Designing a minibinder against a Hahella nuclear transport factor 2 family protein

The target is a nuclear transport factor 2 family protein from an unclassified Hahella, possibly a single domain of it: MTTLEQKIAIGQQFHEALTTQNWLLLETLLTDDATWTLPGSNEASGSGMIDGRDAILDQCRLIVSYDVNFDLKHVLVSRDNLALQLHNTAVNGTRRLDEHLATVCVLRGDKIAAIETFLSDVPGMNAFFSKD

Our starting binder is: SSSAAEIARLQRRLRRLEDFVDDFKEQAQELIASGKISEEEKEEYEEDMEAVDEMGEEEGREIREQIAAQ

Here is the predicted structure of the unmutated complex.
Amino acid sequence: MTTLEQKIAIGQQFHEALTTQNWLLLETLLTDDATWTLPGSNEASGSGMIDGRDAILDQCRLIVSYDVNFDLKHVLVSRDNLALQLHNTAVNGTRRLDEHLATVCVLRGDKIAAIETFLSDVPGMNAFFSKD
Amino acid sequence: SSSAAEIARLQRRLRRLEDFVDDFKEQAQELIASGKISEEEKEEYEEDMEAVDEMGEEEGREIREQIAAQ
């Protein structure tokens, strides 16, 4: 059984993996069949469900390529899940990202089996990551 | 795998959103009431609760529209 402390640590390690670009760490946190649901409309902001650990790693690499600062505000443990409340910022020329979001992680054992991202400003996220 | 499966997926996603919003607010309010955080931290939690409410309203509306469109 995964304890409260273990769930908090998983959330902190997920954030650490993104901020340090530690893909080996991120790989250890995910089941091989993990999924990620994103509410965006383009490749980088993500649209629909991404299927599989390798595809999730590729999406994370794409997102971090935009020099996003990931500020972990809170780790919440609720029911059989954990959730990260994040404040993500970035600047790319005249485009700015200033997004408050939730990353809800559904656990299976001590690994993340599903990630559900919820955004406060979906149009803003899409605009920041759009290709021109 | 068709509409019924997609509706079930969207309903699970909506439940996860609503649970996050409710749980965040409950835990933040409990922490604020505890007296263990600074006035600055309290103000940050209050701002974060507003942001979480806005996220819940926007994403919730979108998910419900997607369900209705099935």

Every structure and binding outcome here is predicted from models of the complex, and none is measured.

1. We begin with E58I+E59F, and predicted affinity rises sharply. On the binder's second helix, Glu59 lay against the target's Pro39 and Phe118 and hydrogen-bonded to the Leu119 backbone. The binder shifts, and Phe59 spreads across target residues His100 to Ala102 and Phe118 to Ser120. Ile58 also settles against Ser120. Covering this largely nonpolar patch with hydrophobic side chains probably helps, though we cannot divide the credit. This becomes the current lead.

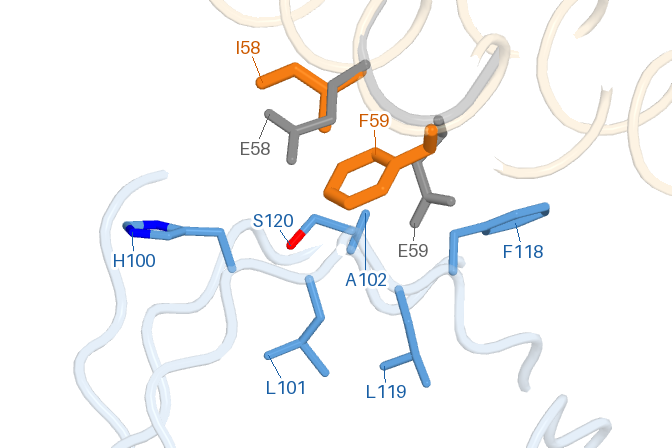
E58I+E59F near the target's His100 to Ala102 and Phe118 to Ser120, with the old binder laid onto the new pose, old side chains gray, new ones orange and target residues blue. In every panel, a dashed line is a polar contact in that particular model; the text follows the consensus of the predictions, so the two can differ.

2. Next comes R16Q+E26D+Y45R, which ranks far worse than the current lead. Two salt bridges disappear from the binder's first helix: neutral Gln16 only grazes the target's Glu116, and the shorter Asp26 hardly reaches its Arg79. Position 45 brushes the target's Leu4 either way, so the lost charge pairs are the likelier explanation.

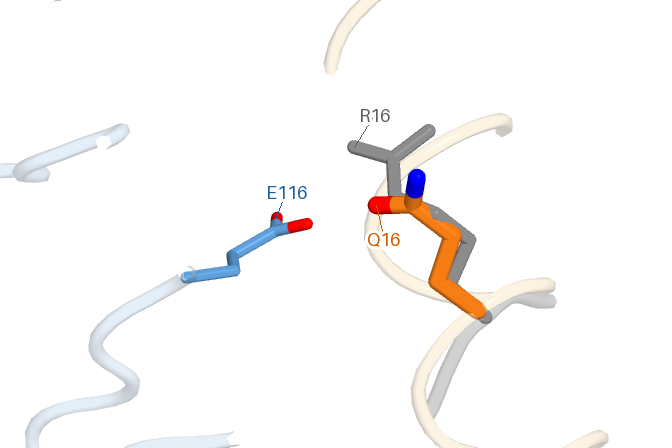
R16Q beside the target's Glu116.

3. With L17V+D48L+A51Q, predicted binding is greatly reduced. Binder Val17 still meets the target's Phe118, and Leu48 adds the target's His74 to its Leu76 contact. But binder Ala51 nestled against His74, its backbone hydrogen-bonded to the target's Gln85, and Gln51 scarcely touches either. Neighboring binder Met55 loses contacts too, so the longer side chain may fit poorly here.

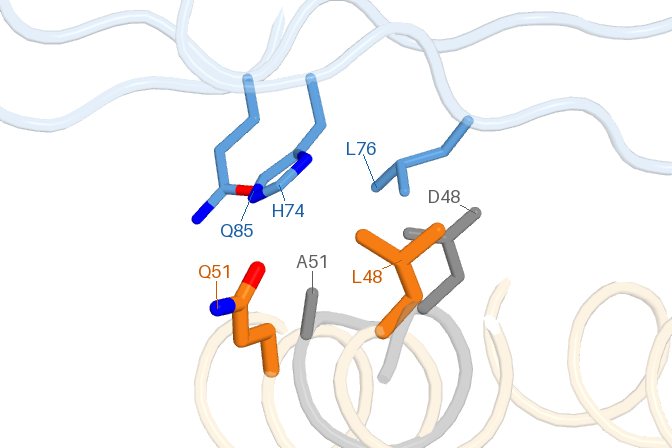
D48L and A51Q with the target's His74, Leu76 and Gln85.

4. The model finds L17A+D23E+F24R much less likely to bind. Binder Ala17 is nearly out of reach of the target's Phe118, and Arg24 gives up the close fit that Phe24 had with the target's Leu76 and Val77. Glu23 keeps the salt bridge to the target's Arg79, although binder Glu26 loses its own. Thinner hydrophobic contact at two sites is a plausible cause.

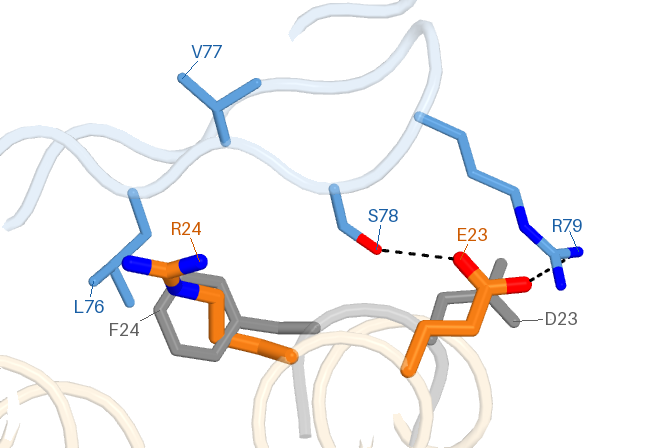
D23E and F24R along the target's Leu76 to Arg79.

5. R13H+L17Y+E62K is predicted to be very damaging. Binder Arg13 held a salt bridge to the target's Glu116 and a hydrogen bond to its Thr117 backbone. In a shifted pose, His13 sits instead by the target's Pro39, Phe118 and Val122 and bonds to the Leu119 backbone. Tyr17 stays on Phe118, while Lys62 exchanges Glu62's hold on Val122 for contact with the target's Ser120. Binder Phe20 also leaves the target's Leu76, so the new contacts seem a poor trade.

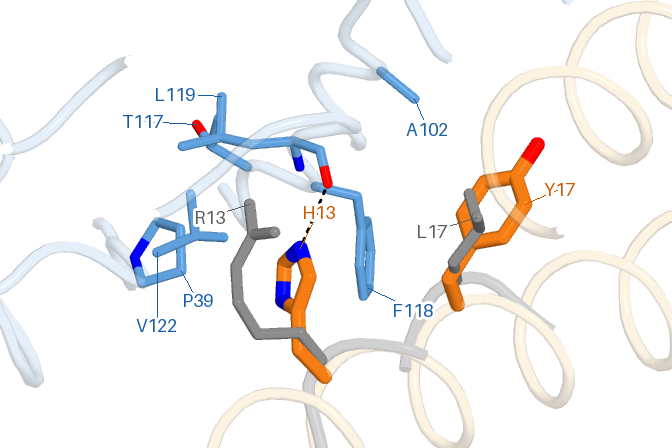
R13H and L17Y near the target's Pro39, Thr117 to Leu119 and Val122, with the old binder laid onto the new pose.

6. Now take R13L+D23E+F59A, for which predicted affinity falls steeply. Binder Leu13 touches the target's Phe118 but has no charge to offer Glu116. Glu23 this time loses the salt bridge to the target's Arg79. And Ala59, just a methyl group, leaves most of Phe59's patch uncovered. Any of these losses could matter.

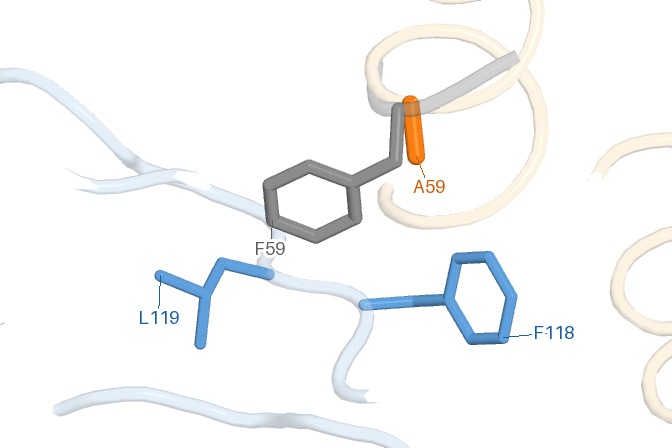
F59A by the target's Phe118 and Leu119, with the old binder laid onto the new pose.

7. R13V+D48G+I58H also ranks far below the current lead. Binder Val13 rests against the target's Glu116 and Phe118 without arginine's salt bridge or hydrogen bond, suggesting that shape alone is not enough. Gly48 all but lets go of the target's Leu76 and may loosen the helix, while His58 keeps the contact with the target's Ser120.

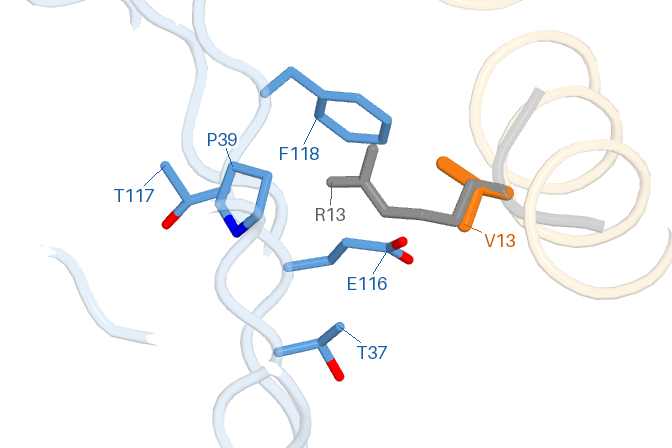
R13V with the target's Thr37, Pro39 and Glu116 to Phe118.

8. For E26R+Y45F+D48M, the predicted loss in binding is large. Binder Glu26 paired with the target's Arg79, and Arg26 now puts a positive charge beside it. Repulsion is a reasonable suspect, especially as binder Asp23 also loosens its contact there. Phe45 remains marginal, and Met48 reaches the target's His74 as well as Leu76.

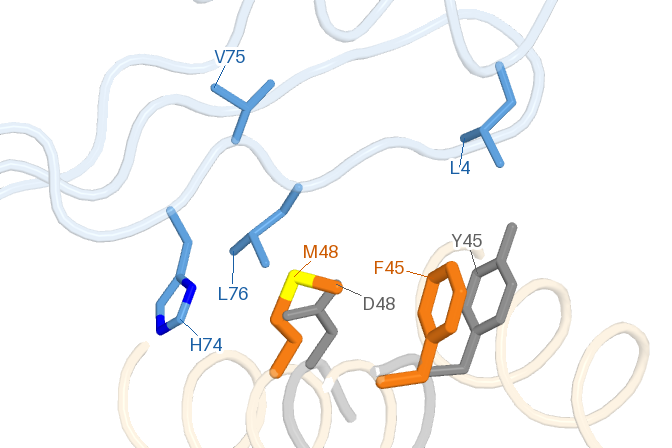
Y45F and D48M near the target's Leu4 and His74 to Leu76.

9. With Q27D+I37V+E62Q, predicted binding improves. Binder Gln27 hydrogen-bonded to the target's Val77 backbone; Asp27 instead forms a salt bridge with Arg79, and binder Phe24 gains contact with the target's Ser78. Val37, in the binder's loop, makes no steady target contact, and Gln62 loses the hold on the target's Val122. The added charge pair is the most visible benefit, though it is not tested alone. All three substitutions go into the current lead.

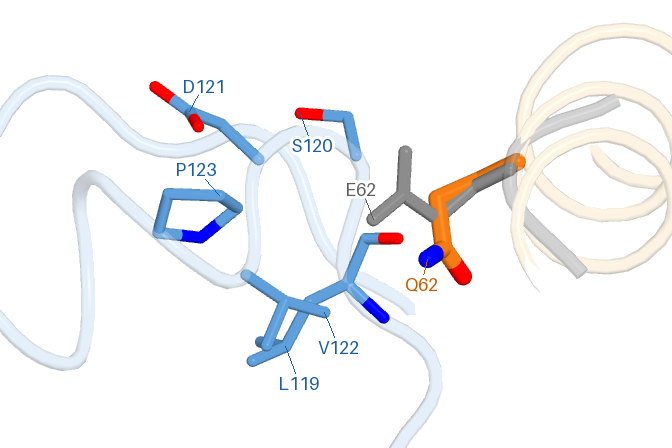
E62Q beside the target's Leu119 to Pro123.

10. D48L+F59L+Q62S is predicted to be advantageous. Binder Leu48 covers the target's His74 and Leu76, and Leu59 keeps Phe59's patch except for His100. Where Gln62 only skimmed the surface, the small Ser62 hydrogen-bonds to the target's Leu119 backbone and sits against Ser120. Notice that D48L also appeared in round 3, so either its companions caused that drop or its effect depends on context. We carry all three forward as the current lead.

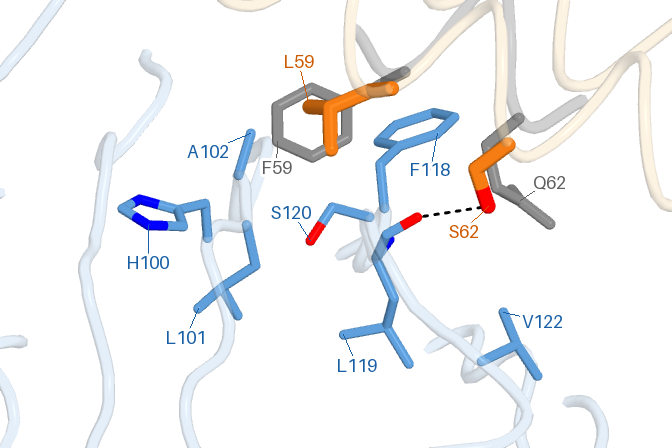
F59L and Q62S with the target's His100 to Ala102, Phe118 to Ser120 and Val122.

11. D27Y+L48D+L59Q ranks worse than the current lead. Binder Tyr27 lies against the target's Ser78 and Arg79 but cannot form a salt bridge, and Asp48 loses the target's His74. Gln59 hydrogen-bonds to the target backbone at His100, Leu119 and Ser120, while giving up Leu101 and Ala102. Those bonds apparently do not make up for the combined losses.

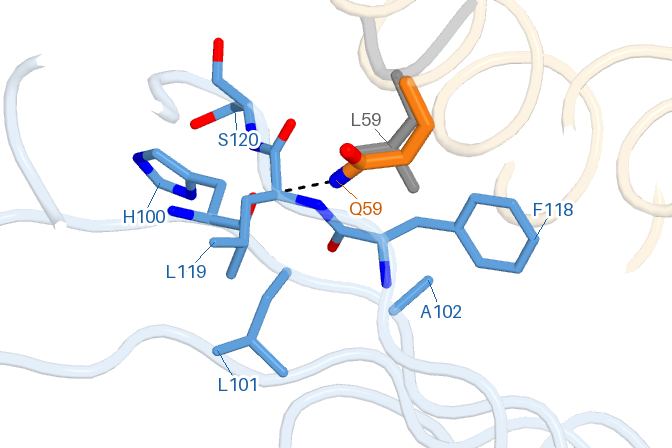
L59Q among the target's His100 to Ala102 and Phe118 to Ser120.

12. F20D+F24Q+S62A makes binding far less likely, by the model. This variant cannot be placed on the target with confidence, so we can only ask what is removed. Binder Phe20 and Phe24 covered the target's strands around Leu76 and Ala83, and Ser62 supplied a hydroxyl. Making both aromatic positions polar probably takes away a central hydrophobic anchor.

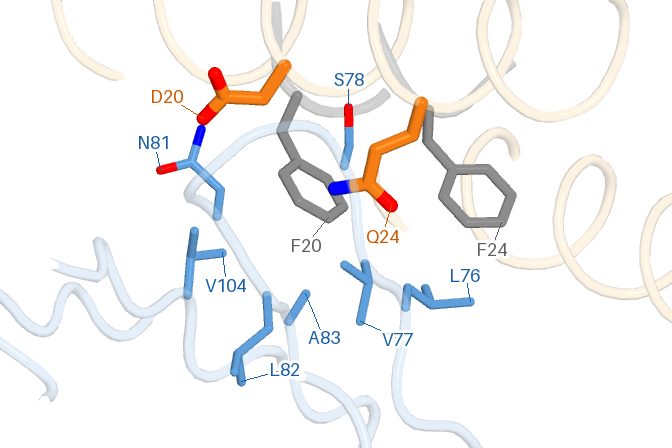
F20D and F24Q near the target's Leu76 to Ser78, Asn81 to Ala83 and Val104, with the variant laid onto the earlier design's pose.

13. Predicted affinity drops a long way with D23F+I58F+S62D. Binder Phe23 still touches the target's Arg79, but the salt bridge is gone. Asp62 loses serine's hydrogen bond and brings a negative charge close to the target's Asp121. Phe58 adds contact with the target's His100, which seems too little to offset the poorer electrostatics.

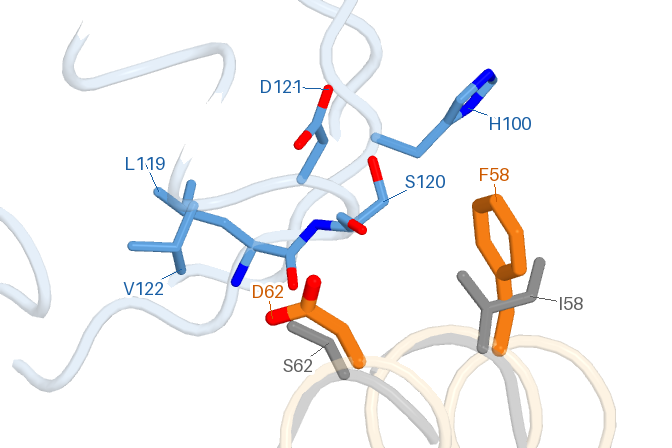
I58F and S62D by the target's His100 and Leu119 to Val122.

14. F24Y+S62F gives a much worse ranking. Binder Tyr24 touches the same target residues as Phe24, Leu76 to Ser78, but the backbone hydrogen bonds from binder positions 23 and 24 to Ser78 vanish. Phe62 lies on the target's Ser120 and Asp121 without bonding to Leu119, and binder Ile58 leaves Ser120. Extra bulk at either site may disturb the fit.

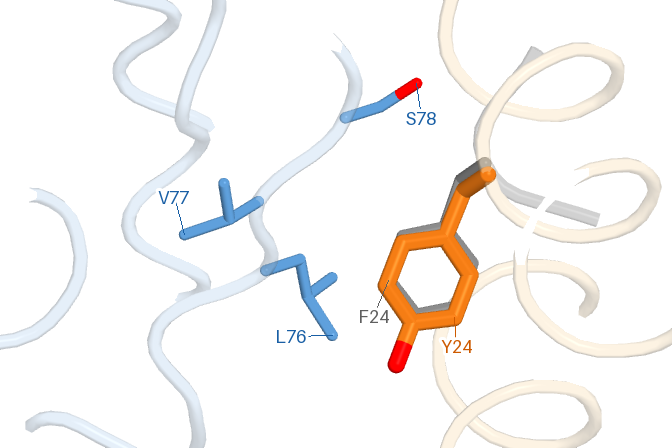
F24Y against the target's Leu76, Val77 and Ser78.

15. With D27Q+L48D+L59Q, predicted binding is strongly reduced. Binder Gln27 gives up the salt bridge to the target's Arg79, and Gln59 retains only the target's Phe118 and Leu119. The binder slides toward its starting contacts, with Asp48 again pairing with the target's Lys73. This variant differs from round 11 only at position 27, so here tyrosine is predicted to serve better than glutamine, perhaps because it stays against Arg79.

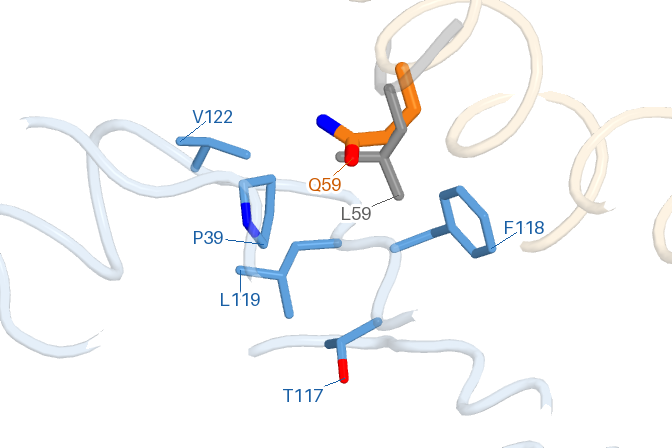
L59Q near the target's Pro39, Thr117 to Leu119 and Val122, with the old binder laid onto the new pose.

16. E26P+D27E is predicted to be tolerated, ranking about level with the current lead, which we keep. Binder Pro26 loses the salt bridge to the target's Arg79, while Glu27 preserves both Asp27's bridge and its hydrogen bond to the target's Ser78. The acid at 26 thus looks dispensable when 23 and 27 are acidic. The contacts do not explain why a proline within a helix costs so little.

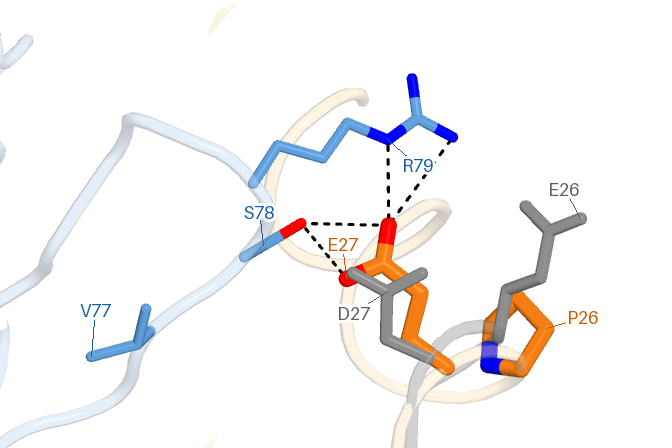
E26P and D27E beside the target's Val77, Ser78 and Arg79.

17. R16N+S62G is predicted to do considerable damage. Binder Asn16 replaces arginine's salt bridge to the target's Glu116 with a neutral hydrogen bond. Gly62, having no side chain, loses the bond to the target's Leu119 and barely meets Ser120. Both changes plausibly weaken polar anchors, and we cannot separate them.

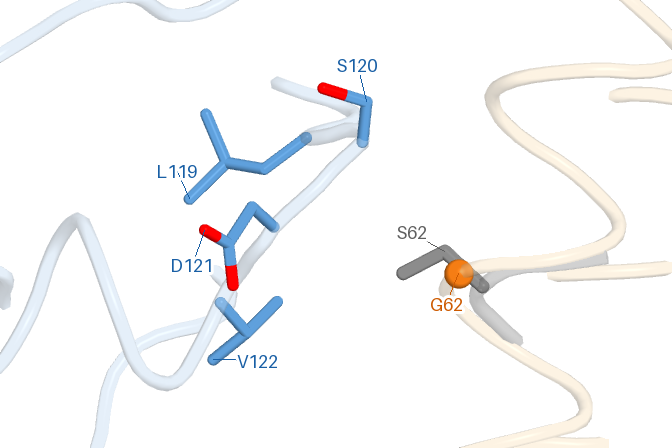
S62G next to the target's Leu119 to Val122.

The best design overall is the one from round 10, which ranks far above the start and has a confidently predicted interface. It carries Q27D+I37V+D48L+E58I+E59L+E62S: SSSAAEIARLQRRLRRLEDFVDDFKEDAQELIASGKVSEEEKEEYEELMEAVDEMGEILGRSIREQIAAQ

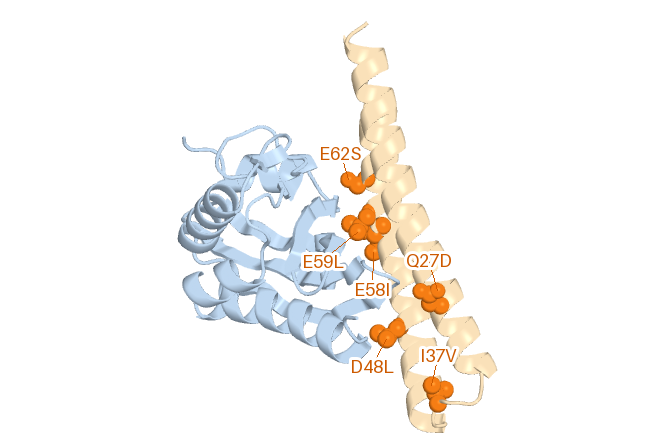
The whole final complex, with the target pale blue, the binder pale orange and side chains that differ from the start as orange spheres.

So what does this target want? Since substitutions always come in groups, the lessons are inferences. The predictions favor a hydrophobic face laid across its strands. On the binder's first helix, that means Leu17 on the target's Phe118, and Phe20 and Phe24 around its Leu76. On the second, Leu48, Val52 and Met55 also gather on Leu76, Ile58 meets the target's Ser120, and leucine or phenylalanine at 59 covers the patch around its Ala102 and Phe118.

Around that face, the predictions favor complementary charge: binder arginines at 13 and 16 for the target's Glu116, and aspartate at 23 with either acid at 27 for its Arg79. At binder position 62, serine suits the target's Leu119 backbone.

They disfavor variants that shrink the hydrophobic anchors to alanine or make them polar, remove either arginine, or add bulk at binder positions 51 or 62. They also argue against placing a positive charge beside the target's Arg79 or a negative one close to its Asp121.